# Residue by Residue: A Nanobody Against an Acyl Carrier Protein

The target is acyl carrier protein from Streptomyces.

Target sequence: MPTDTEPAMPTDSGVPTDAEPVDSRSMAVDCGSMAVDVARIVADLLDVDQAGLTPATLLADIEGWDSVNQLRLLLHLERDLSAPLDYDRFLSAASLADLVLLARHTAAGTA

Starting nanobody, numbered sequentially along the chain: EVQLVESGGGVVQPGGSLRLSCVASRILSKYSSIAWYRQTPGNQRDWLATIDYDGDALYADSVKGRFTVSRDNAKNTVYLQMNSLRPEDTALYYCRDLPTGYWGQGTLVTVSS

A model of the two together, with the target as the first chain:
């Protein structure tokens, strides 16, 4: 059945196909007047659906994750944050939440 | 090789509070992020929060403002303070060392009137 917040869909006899909620805003990092959306950057870089990414997502589980794309991600994040990330912490990141926390730490240091 | 032991679970009334602990068997590295999850029967483990070594944390929307994660690195312990508990918070609670992927055994929280 559809949720109460959209026009009522007649439920036919089948199970509705729902898109998972997109949680992109929970992974945005404020850099003063701008936001760096970590989930969007990862989704665009690896060509995966952003709706499937959550803070709990492990980087190694994302299709296309490898050392080349890890370095590319570092460069994209540093560009958008306008600041260098702690390299050892970046290499040690296991999940999207780890990347968000690292980016937040970096952004706070530039303020 | 890292063993994690959760404790502090129990039975509490709605609106109540509990503090869970996650104790590691060895000194956690400065790169060790610990995450809390919970699981109800028949469902996947839901992520609740992640805390890094410096004590900075990220929370799931479902618990933001009610749950607080903290850590005491000298004791190799991470805490989950749960306030304003609801029946929907009834679950088995786990901590996980993210770099190694190791899970604790879980501690049961029951919120029941």
């Amino acid at each position: 059945m559809p949720t109460d917040t959209e026009p009522a869909m007649p439920t036919d006899s089948g199970v509705p196909t729902d898109a998972e909620p997109v949680d992109s805003r929970s992974m945005a990092v404020d850099c003063g007047s701008m936001a760096v959306d970590v989930a969007r950057i990862v989704a665009d870089l690896l060509d995966v659906d952003q709706a499937g990414l959550t803070p709990a997502t492990l980087l190694a589980d994302i299709e296309g994750w490898d050392s080349v794309n890890q370095l590319r991600l570092l460069l994209h994040l540093e560009r958008d944050l306008s600041a260098p990330l702690d390299y050892d912490r970046f290499l040690s990141a296991a999940s999207l939440a780890d990347l968000v926390l690292l980016a937040r730490h970096t952004a706070a240091g530039t303020a | 090789e890292v063993q994690l032991v959760e404790s502090g679970g129990g039975v509490v009334q709605p609106g109540g509070s509990l503090r869970l602990s996650c104790v590691a068997s060895r000194i956690l590295s400065k790169y060790s992020s610990i995450a809390w999850y919970r699981q109800t029967p028949g469902n996947q483990r839901d992520w609740l929060a992640t805390i890094d070594y410096d004590g900075d944390a990220l929370y799931a929307d479902s618990v933001k403002g009610r749950f607080t994660v903290s850590r005491d690195n000298a004791k190799n312990t991470v805490y989950l303070q749960m306030n304003s508990l609801r029946p929907e918070d009834t679950a088995l609670y786990y901590c996980r060392d993210l770099p190694t992927g190791y899970w604790g055994q879980g501690t049961l929280v029951t919120v029941s009137s």

Structures and outcomes here are all computed: each verdict rests on how a structure prediction model scores the interface, not on an assay.

## 1. Positions 52 and 98

Q: The first variant carries D to N at position 52, in CDR2, and L to G at position 98, in CDR3. D52 packs against the target's L101, while L98 only grazes A94, S95 and D98. What happens when both change?

A: The pair is predicted to be helpful, and it becomes the working design. Direct contact doesn't explain why: N52 touches L101 only lightly, and G98 has little left to offer A94. The one visible gain is the binder's R96, which now packs on the target's L58. Losing a negative charge beside a greasy leucine may help, but the two mutations can't be separated.

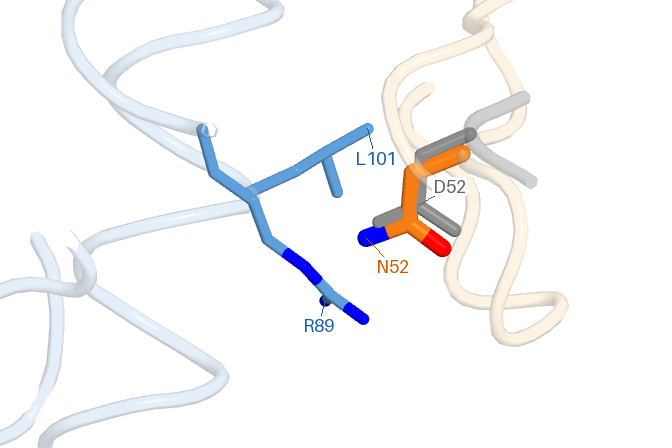
D to N at position 52 near the target's R89 and L101, with the old side chain in gray, the new one in orange and the target's residues in blue. In every panel, a dashed line is a polar contact in that particular model; the discussion ignores those that don't recur across predictions.

## 2. Position 98

Q: G98 in CDR3 has only a faint contact with the target's A94. What does a long, charged side chain do here, with G to R at position 98?

A: This mutation is computed to be strongly unfavorable, so the working design stays. R98 does hydrogen-bond to the backbone of the target's A56, but the whole pose shifts. R96 loses the target's L58, and the binder's D61 ends up near the target's D23, two like charges together. The new bond probably costs more than it returns.

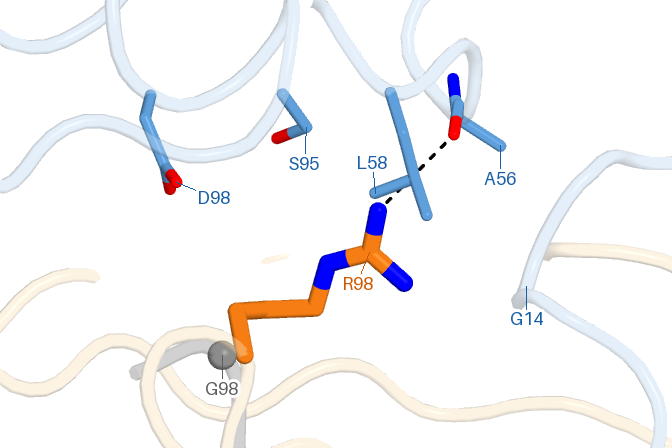
G to R at position 98, with the target's G14, A56, L58, S95 and D98.

## 3. Positions 54 and 56

Q: In CDR2, D54 forms a salt bridge with the target's R89 and packs on H105. D56 lightly touches L101 and H105. How does the interface respond to D to R at position 54 together with D to E at position 56?

A: The variant is expected to reduce affinity severely, and it is dropped. R54 now sits close to R89, positive beside positive, though it also hydrogen-bonds to H105. E56 gains a hydrogen bond to H105 as well, and the pose moves. The likely problem is the reversed charge at 54, although position 56 changed too.

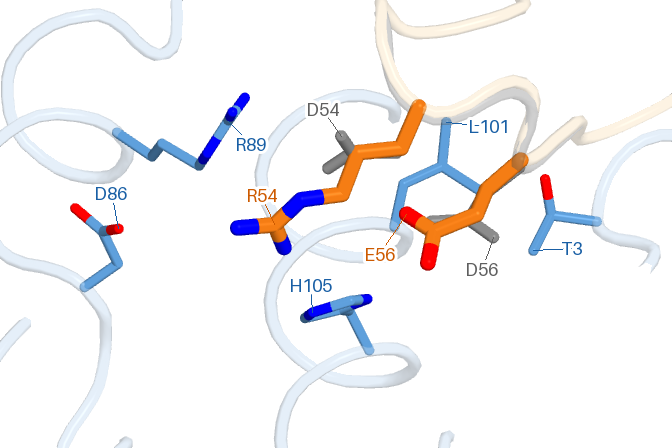
D to R at position 54 and D to E at position 56, near the target's T3, D86, R89, L101 and H105.

## 4. Positions 96 and 99

Q: Two CDR3 residues change here: R to S at position 96 and P to F at position 99. R96 packs on the target's L58, and P99 just brushes S92. Is the trade worthwhile?

A: It is predicted to be harmful, and the working design is unchanged. S96 has no steady contact with the target, while F99 packs on S92 in a shifted pose. A short serine can't reach as far as arginine, and a large aromatic ring gains little from a small polar serine. Either mutation could be responsible.

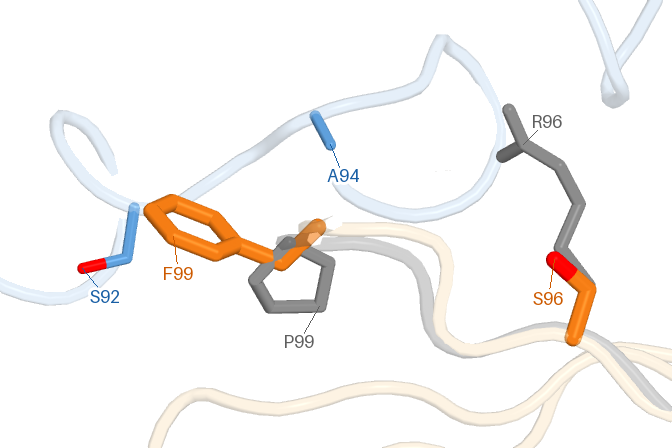
P to F at position 99 and R to S at position 96, with the target's S92 and A94.

## 5. Positions 52, 54 and 58

Q: Three CDR2 mutations arrive together: N to M at position 52, D to E at position 54 and L to I at position 58. N52 barely meets L101, D54 holds the salt bridge with R89 and packs on H105, and the binder's L58 packs on the target's P55, A97, V100 and L101. Do they work as a set?

A: Yes, the set is expected to enhance affinity, and it becomes the working design. M52 packs on L101 and H105, E54 keeps both of D54's contacts, and I58 keeps all of its own but V100. Elsewhere, D56 now forms a salt bridge with R104 and packs on L101, and K30's backbone hydrogen-bonds to R89. Greasy methionine plausibly suits L101 better than polar asparagine, but the credit is shared.

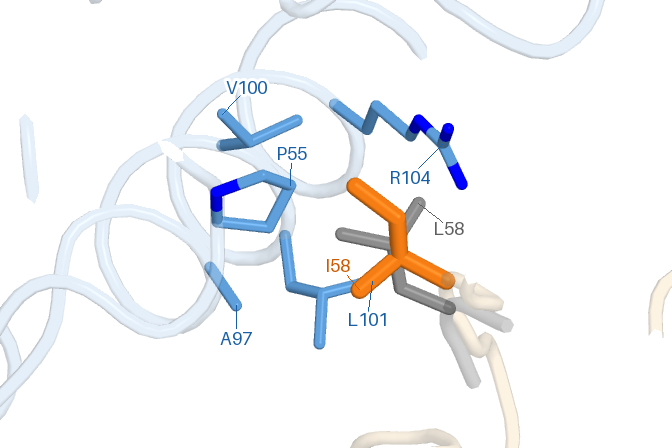
L to I at position 58, facing the target's P55, A97, V100, L101 and R104.

## 6. Position 99

Q: P99 in CDR3 makes only slight contact with the target's S92. Does P to L at position 99 alter the picture?

A: It is predicted to be harmless, with no real change either way, so the working design stays as it is. L99 touches S92 as lightly as P99 did. A side chain with so little to hold probably has little influence.

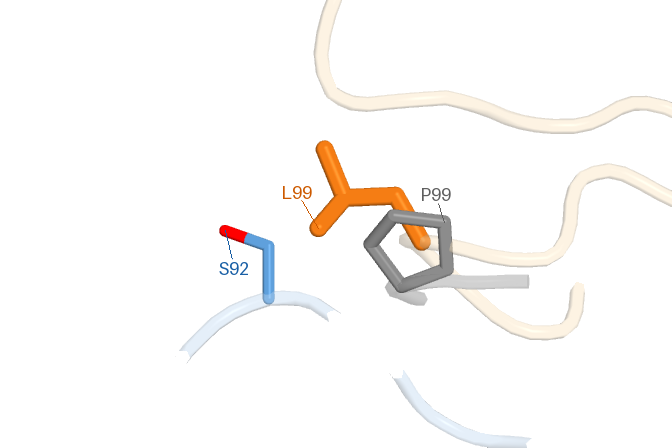
P to L at position 99, beside the target's S92.

## 7. Positions 30 and 52

Q: This variant combines K to R at position 30, in CDR1, with M to N at position 52, in CDR2. K30 hydrogen-bonds to R89 through its backbone, and M52 packs on L101 and H105. What do the replacements keep?

A: Not enough: the pair is computed to be unfavorable and is not carried forward. R30 only skims R89, and N52 holds L101 but loses H105. The pose shifts, T50 and D56 lose their packing on L101, and E54 loses H105, though I58 picks up V100. Asparagine's smaller, polar side chain may fit this greasy spot poorly, but R30 may also contribute.

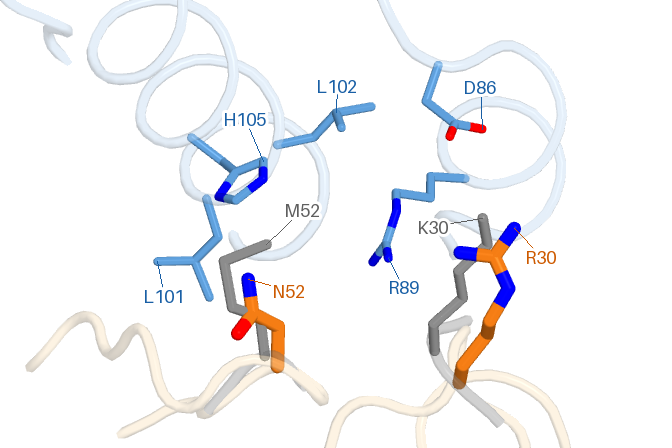
M to N at position 52 and K to R at position 30, with the target's D86, R89, L101, L102 and H105.

## 8. Positions 50, 51 and 56

Q: Three more CDR2 residues change: T to P at position 50, I to M at position 51 and D to T at position 56. T50 packs on A97 and L101, I51 grazes L101, and D56 packs on L101 and bridges to R104. Can the loop absorb all this?

A: The combination is predicted to be very harmful, and the working design stands. The model no longer settles on a trustworthy binding pose, so no new contacts can be read. Proline's rigidity and the loss of D56's charge are both plausible causes, but nothing here separates them.

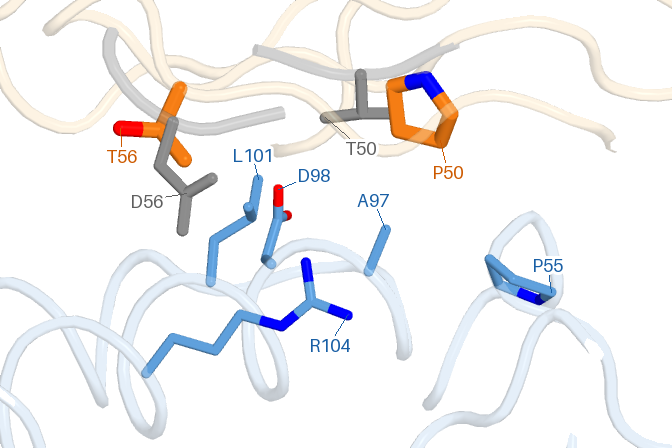
T to P at position 50 and D to T at position 56, near the target's P55, A97, D98, L101 and R104.

## 9. Positions 30, 31 and 56

Q: Here K to Y at position 30 and Y to E at position 31, both in CDR1, join D to Y at position 56 in CDR2. K30 contributes its backbone bond to R89, Y31 packs on D88, R89 and S92, and D56 bridges to R104. What does the new arrangement offer?

A: It is expected to reduce affinity, so it goes no further. Y30 hydrogen-bonds to D86 and D88, E31 still packs on Y31's three partners, and Y56 packs on H105. But the pose shifts, the R104 salt bridge is gone, and S33 loses its hydrogen bond to D98. Trading a positive charge for a negative one near D86 and D88 probably hurts, though three changes are entangled.

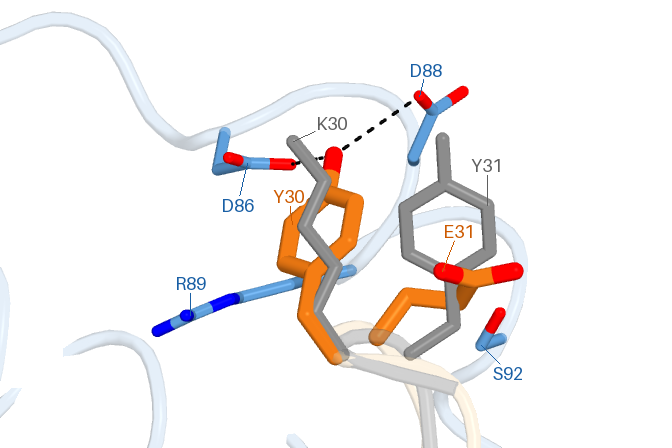
Y to E at position 31 and K to Y at position 30, with the target's D86, D88, R89 and S92.

## 10. Positions 52, 56 and 99

Q: In CDR2, M to N at position 52 and D to E at position 56 are paired with P to R at position 99 in CDR3. M52 packs on L101 and H105, D56 packs on L101 and bridges to R104, and P99 barely meets S92. Does a longer acid at 56 serve as well?

A: The variant is computed to be unfavorable, and the working design remains. E56 turns to H105, hydrogen-bonding and packing there, and gives up R104. N52 keeps only L101, and R99 finds no steady partner. The backbone bonds from K30 to R89 and from A57 to R104 also vanish. The same charge on a longer arm may not land in the same place, but blame can't be assigned to one mutation.

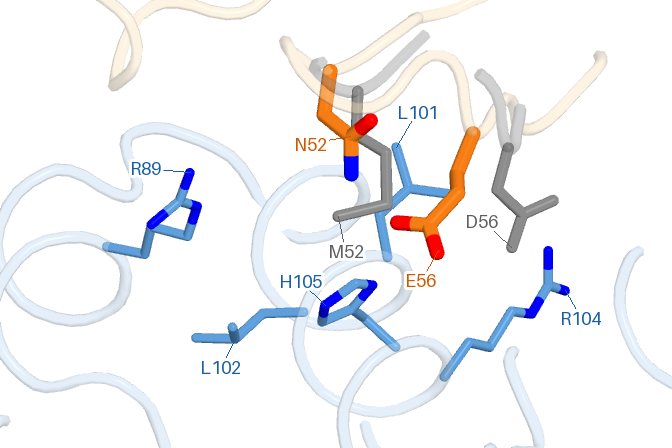
M to N at position 52 and D to E at position 56, near the target's R89, L101, L102, R104 and H105.

## 11. Position 50

Q: T50 in CDR2 packs on the target's A97 and L101. T to S at position 50 removes a single methyl group. Is that noticeable?

A: Very: it is predicted to be strongly harmful, and T50 stays. S50 barely reaches A97 and L101. K30's backbone bond to R89 and S33's bond to D98 disappear too, despite a new hydrogen bond from D56 to H105. The missing methyl likely weakens greasy packing, though the size of the drop is surprising for so small a change.

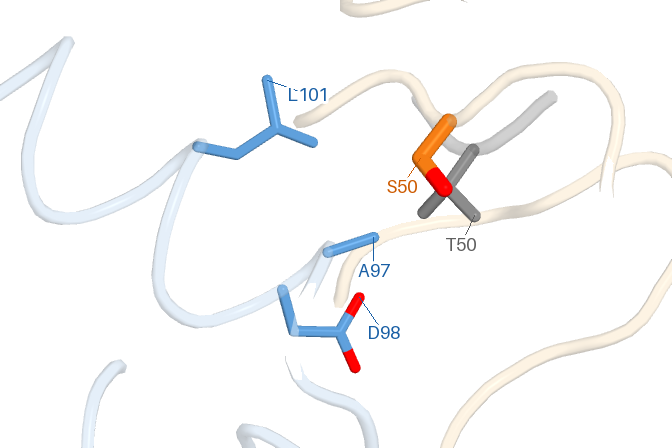
T to S at position 50, with the target's A97, D98 and L101.

## 12. Positions 30, 50 and 98

Q: This variant spans all three CDRs: K to R at position 30, T to Y at position 50 and G to N at position 98. K30 has its backbone bond to R89, T50 packs on A97 and L101, and G98 grazes A94. Is there room for the larger side chains?

A: The trio is expected to reduce affinity sharply, and it is set aside. No reliable pose emerges, so the contacts can't say why. Tyrosine's bulk at the closely packed position 50 is a reasonable suspect, but no more than that.

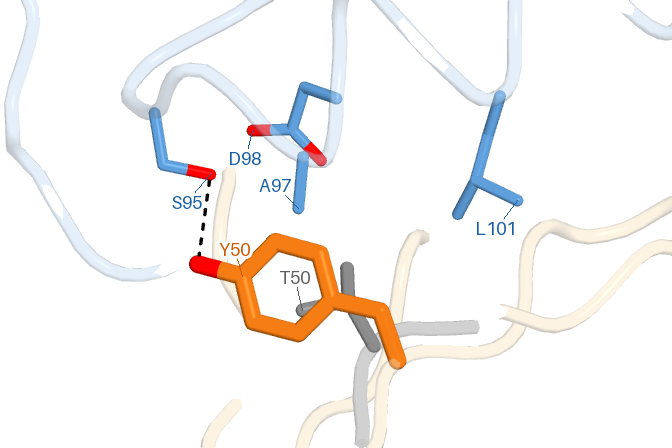
T to Y at position 50, near the target's S95, A97, D98 and L101.

## 13. Position 54

Q: E54 in CDR2 forms a salt bridge with the target's R89 and packs on H105. What remains after E to S at position 54?

A: Little: the mutation is computed to be highly unfavorable, and E54 is retained. The model loses confidence in how the nanobody sits. Since this is the only change, the likely reason is that neutral serine can't replace the acid's salt bridge.

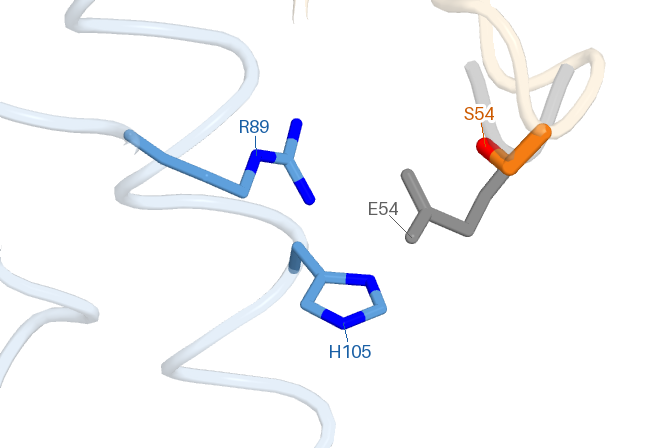
E to S at position 54, with the target's R89 and H105.

## 14. Position 52

Q: M52 in CDR2 packs on L101 and H105. How does M to H at position 52 compare?

A: It is predicted to be very harmful, leaving the working design in place. H52 turns to R89, hydrogen-bonding and packing there, and loses both earlier partners. E54 loses its salt bridge with R89 while D56 gains one. A polar ring probably can't replace methionine's greasy contact with L101, and it appears to disturb the neighboring charge pairing.

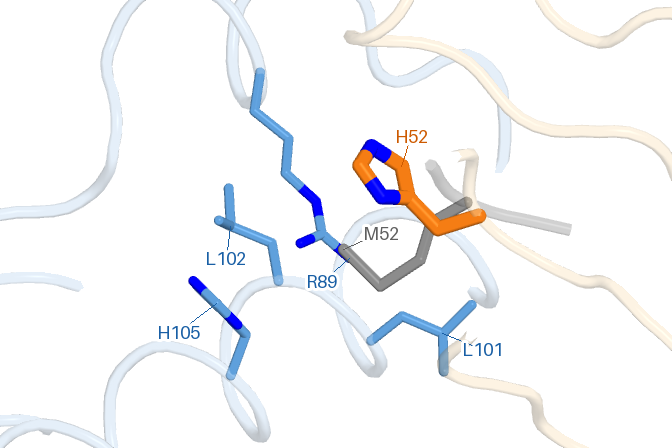
M to H at position 52, near the target's R89, L101, L102 and H105.

## 15. Positions 52, 56 and 98

Q: Two large aromatics come in with M to W at position 52 and G to Y at position 98, alongside D to Q at position 56. M52 packs on L101 and H105, D56 bridges to R104, and G98 barely meets A94. Does more surface mean a better interface?

A: Not here: the variant is expected to reduce affinity greatly and is rejected. W52 packs on R89, L101, L102 and H105, and Y98 on L58 and A94, yet neutral Q56 has lost the salt bridge and only grazes L101 and H105. That lost charge pairing may outweigh the added packing, but the three effects are not isolated.

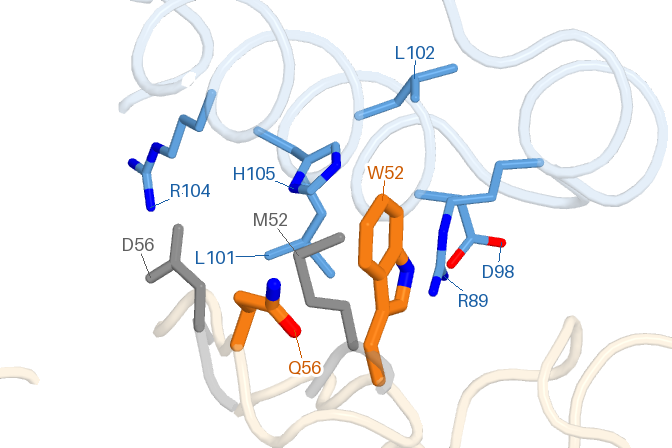
M to W at position 52 and D to Q at position 56, with the target's R89, D98, L101, L102, R104 and H105.

## 16. Position 98

Q: G98 in CDR3 still has only its faint touch on A94. What does G to M at position 98 add?

A: The mutation is computed to be favorable, and M98 enters the working design. It packs on A94 and D98, and I58 regains V100. There are losses: Y31 no longer packs on S92, S33 loses its bond to D98, and T50 loses A97. An uncharged, flexible side chain probably makes useful contact where glycine has none to give.

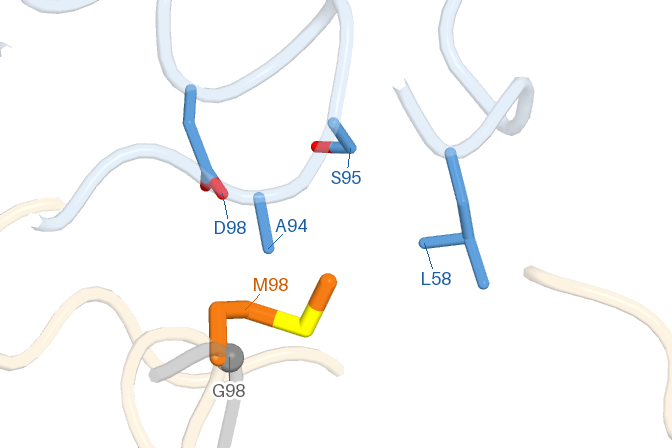
G to M at position 98, near the target's L58, A94, S95 and D98.

## 17. Positions 31, 53 and 58

Q: This variant joins Y to I at position 31, in CDR1, with Y to F at position 53 and I to L at position 58, both in CDR2. Y31 hydrogen-bonds to D88 and packs on D88 and R89, Y53 brushes R89, and I58 packs on P55, A97, V100 and L101. Are these close substitutes?

A: Together they are predicted to be harmless, about level with the working design, which is kept. I31 loses the hydrogen bond but packs on S92 as well as D88 and R89. F53 behaves like Y53, and the binder's L58 loses only P55. Similar greasy contact probably keeps the balance.

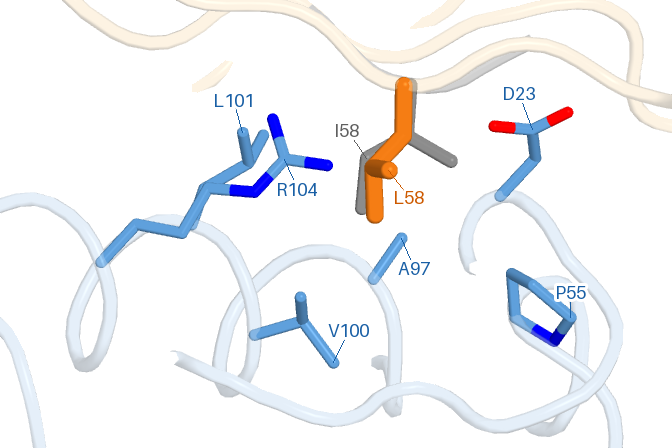
I to L at position 58, with the target's D23, P55, A97, V100, L101 and R104.

## The final design

The variant with M98 is the overall best, predicted to be far better than the start. It differs by four mutations: D to M at position 52, D to E at 54, L to I at 58 and L to M at 98.

Final nanobody: EVQLVESGGGVVQPGGSLRLSCVASRILSKYSSIAWYRQTPGNQRDWLATIMYEGDAIYADSVKGRFTVSRDNAKNTVYLQMNSLRPEDTALYYCRDMPTGYWGQGTLVTVSS

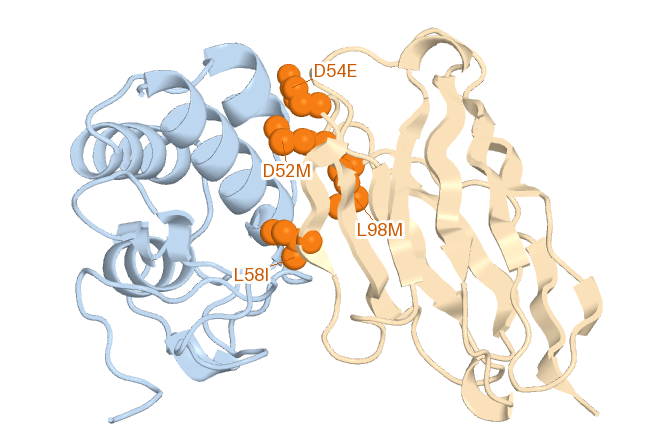
The whole final complex, with the target in pale blue, the binder in pale orange and the side chains that differ from the start as orange spheres.

## What this target wants from a binder

The predictions favor a CDR2 that pairs greasy contacts with well-placed negative charge. Position 54 needs an acid to face the target's R89: D and E both serve, S alone is very harmful, and R fails in a pair. D56 appears to matter for its salt bridge with R104, since E, T, Y and Q all appear in losing variants, though never alone.

Position 52 favors M against L101 and H105. H alone is very harmful, while N and W lose only in combinations. T50 is sensitive: even S is costly, and P and Y fail in company. Position 58 wants a greasy side chain, with I and L seemingly interchangeable against P55, A97, V100 and L101.

In CDR3, position 98 favors M over G and tolerates R badly. Position 99 matters little between P and L. In CDR1, K30 suits the acidic patch around D86, and position 31 seems to accept Y or I; the losing variants that alter these two leave their roles less certain.

The predictions advise against placing positive charge beside R89, trimming T50, or counting contacts as proof of a better fit.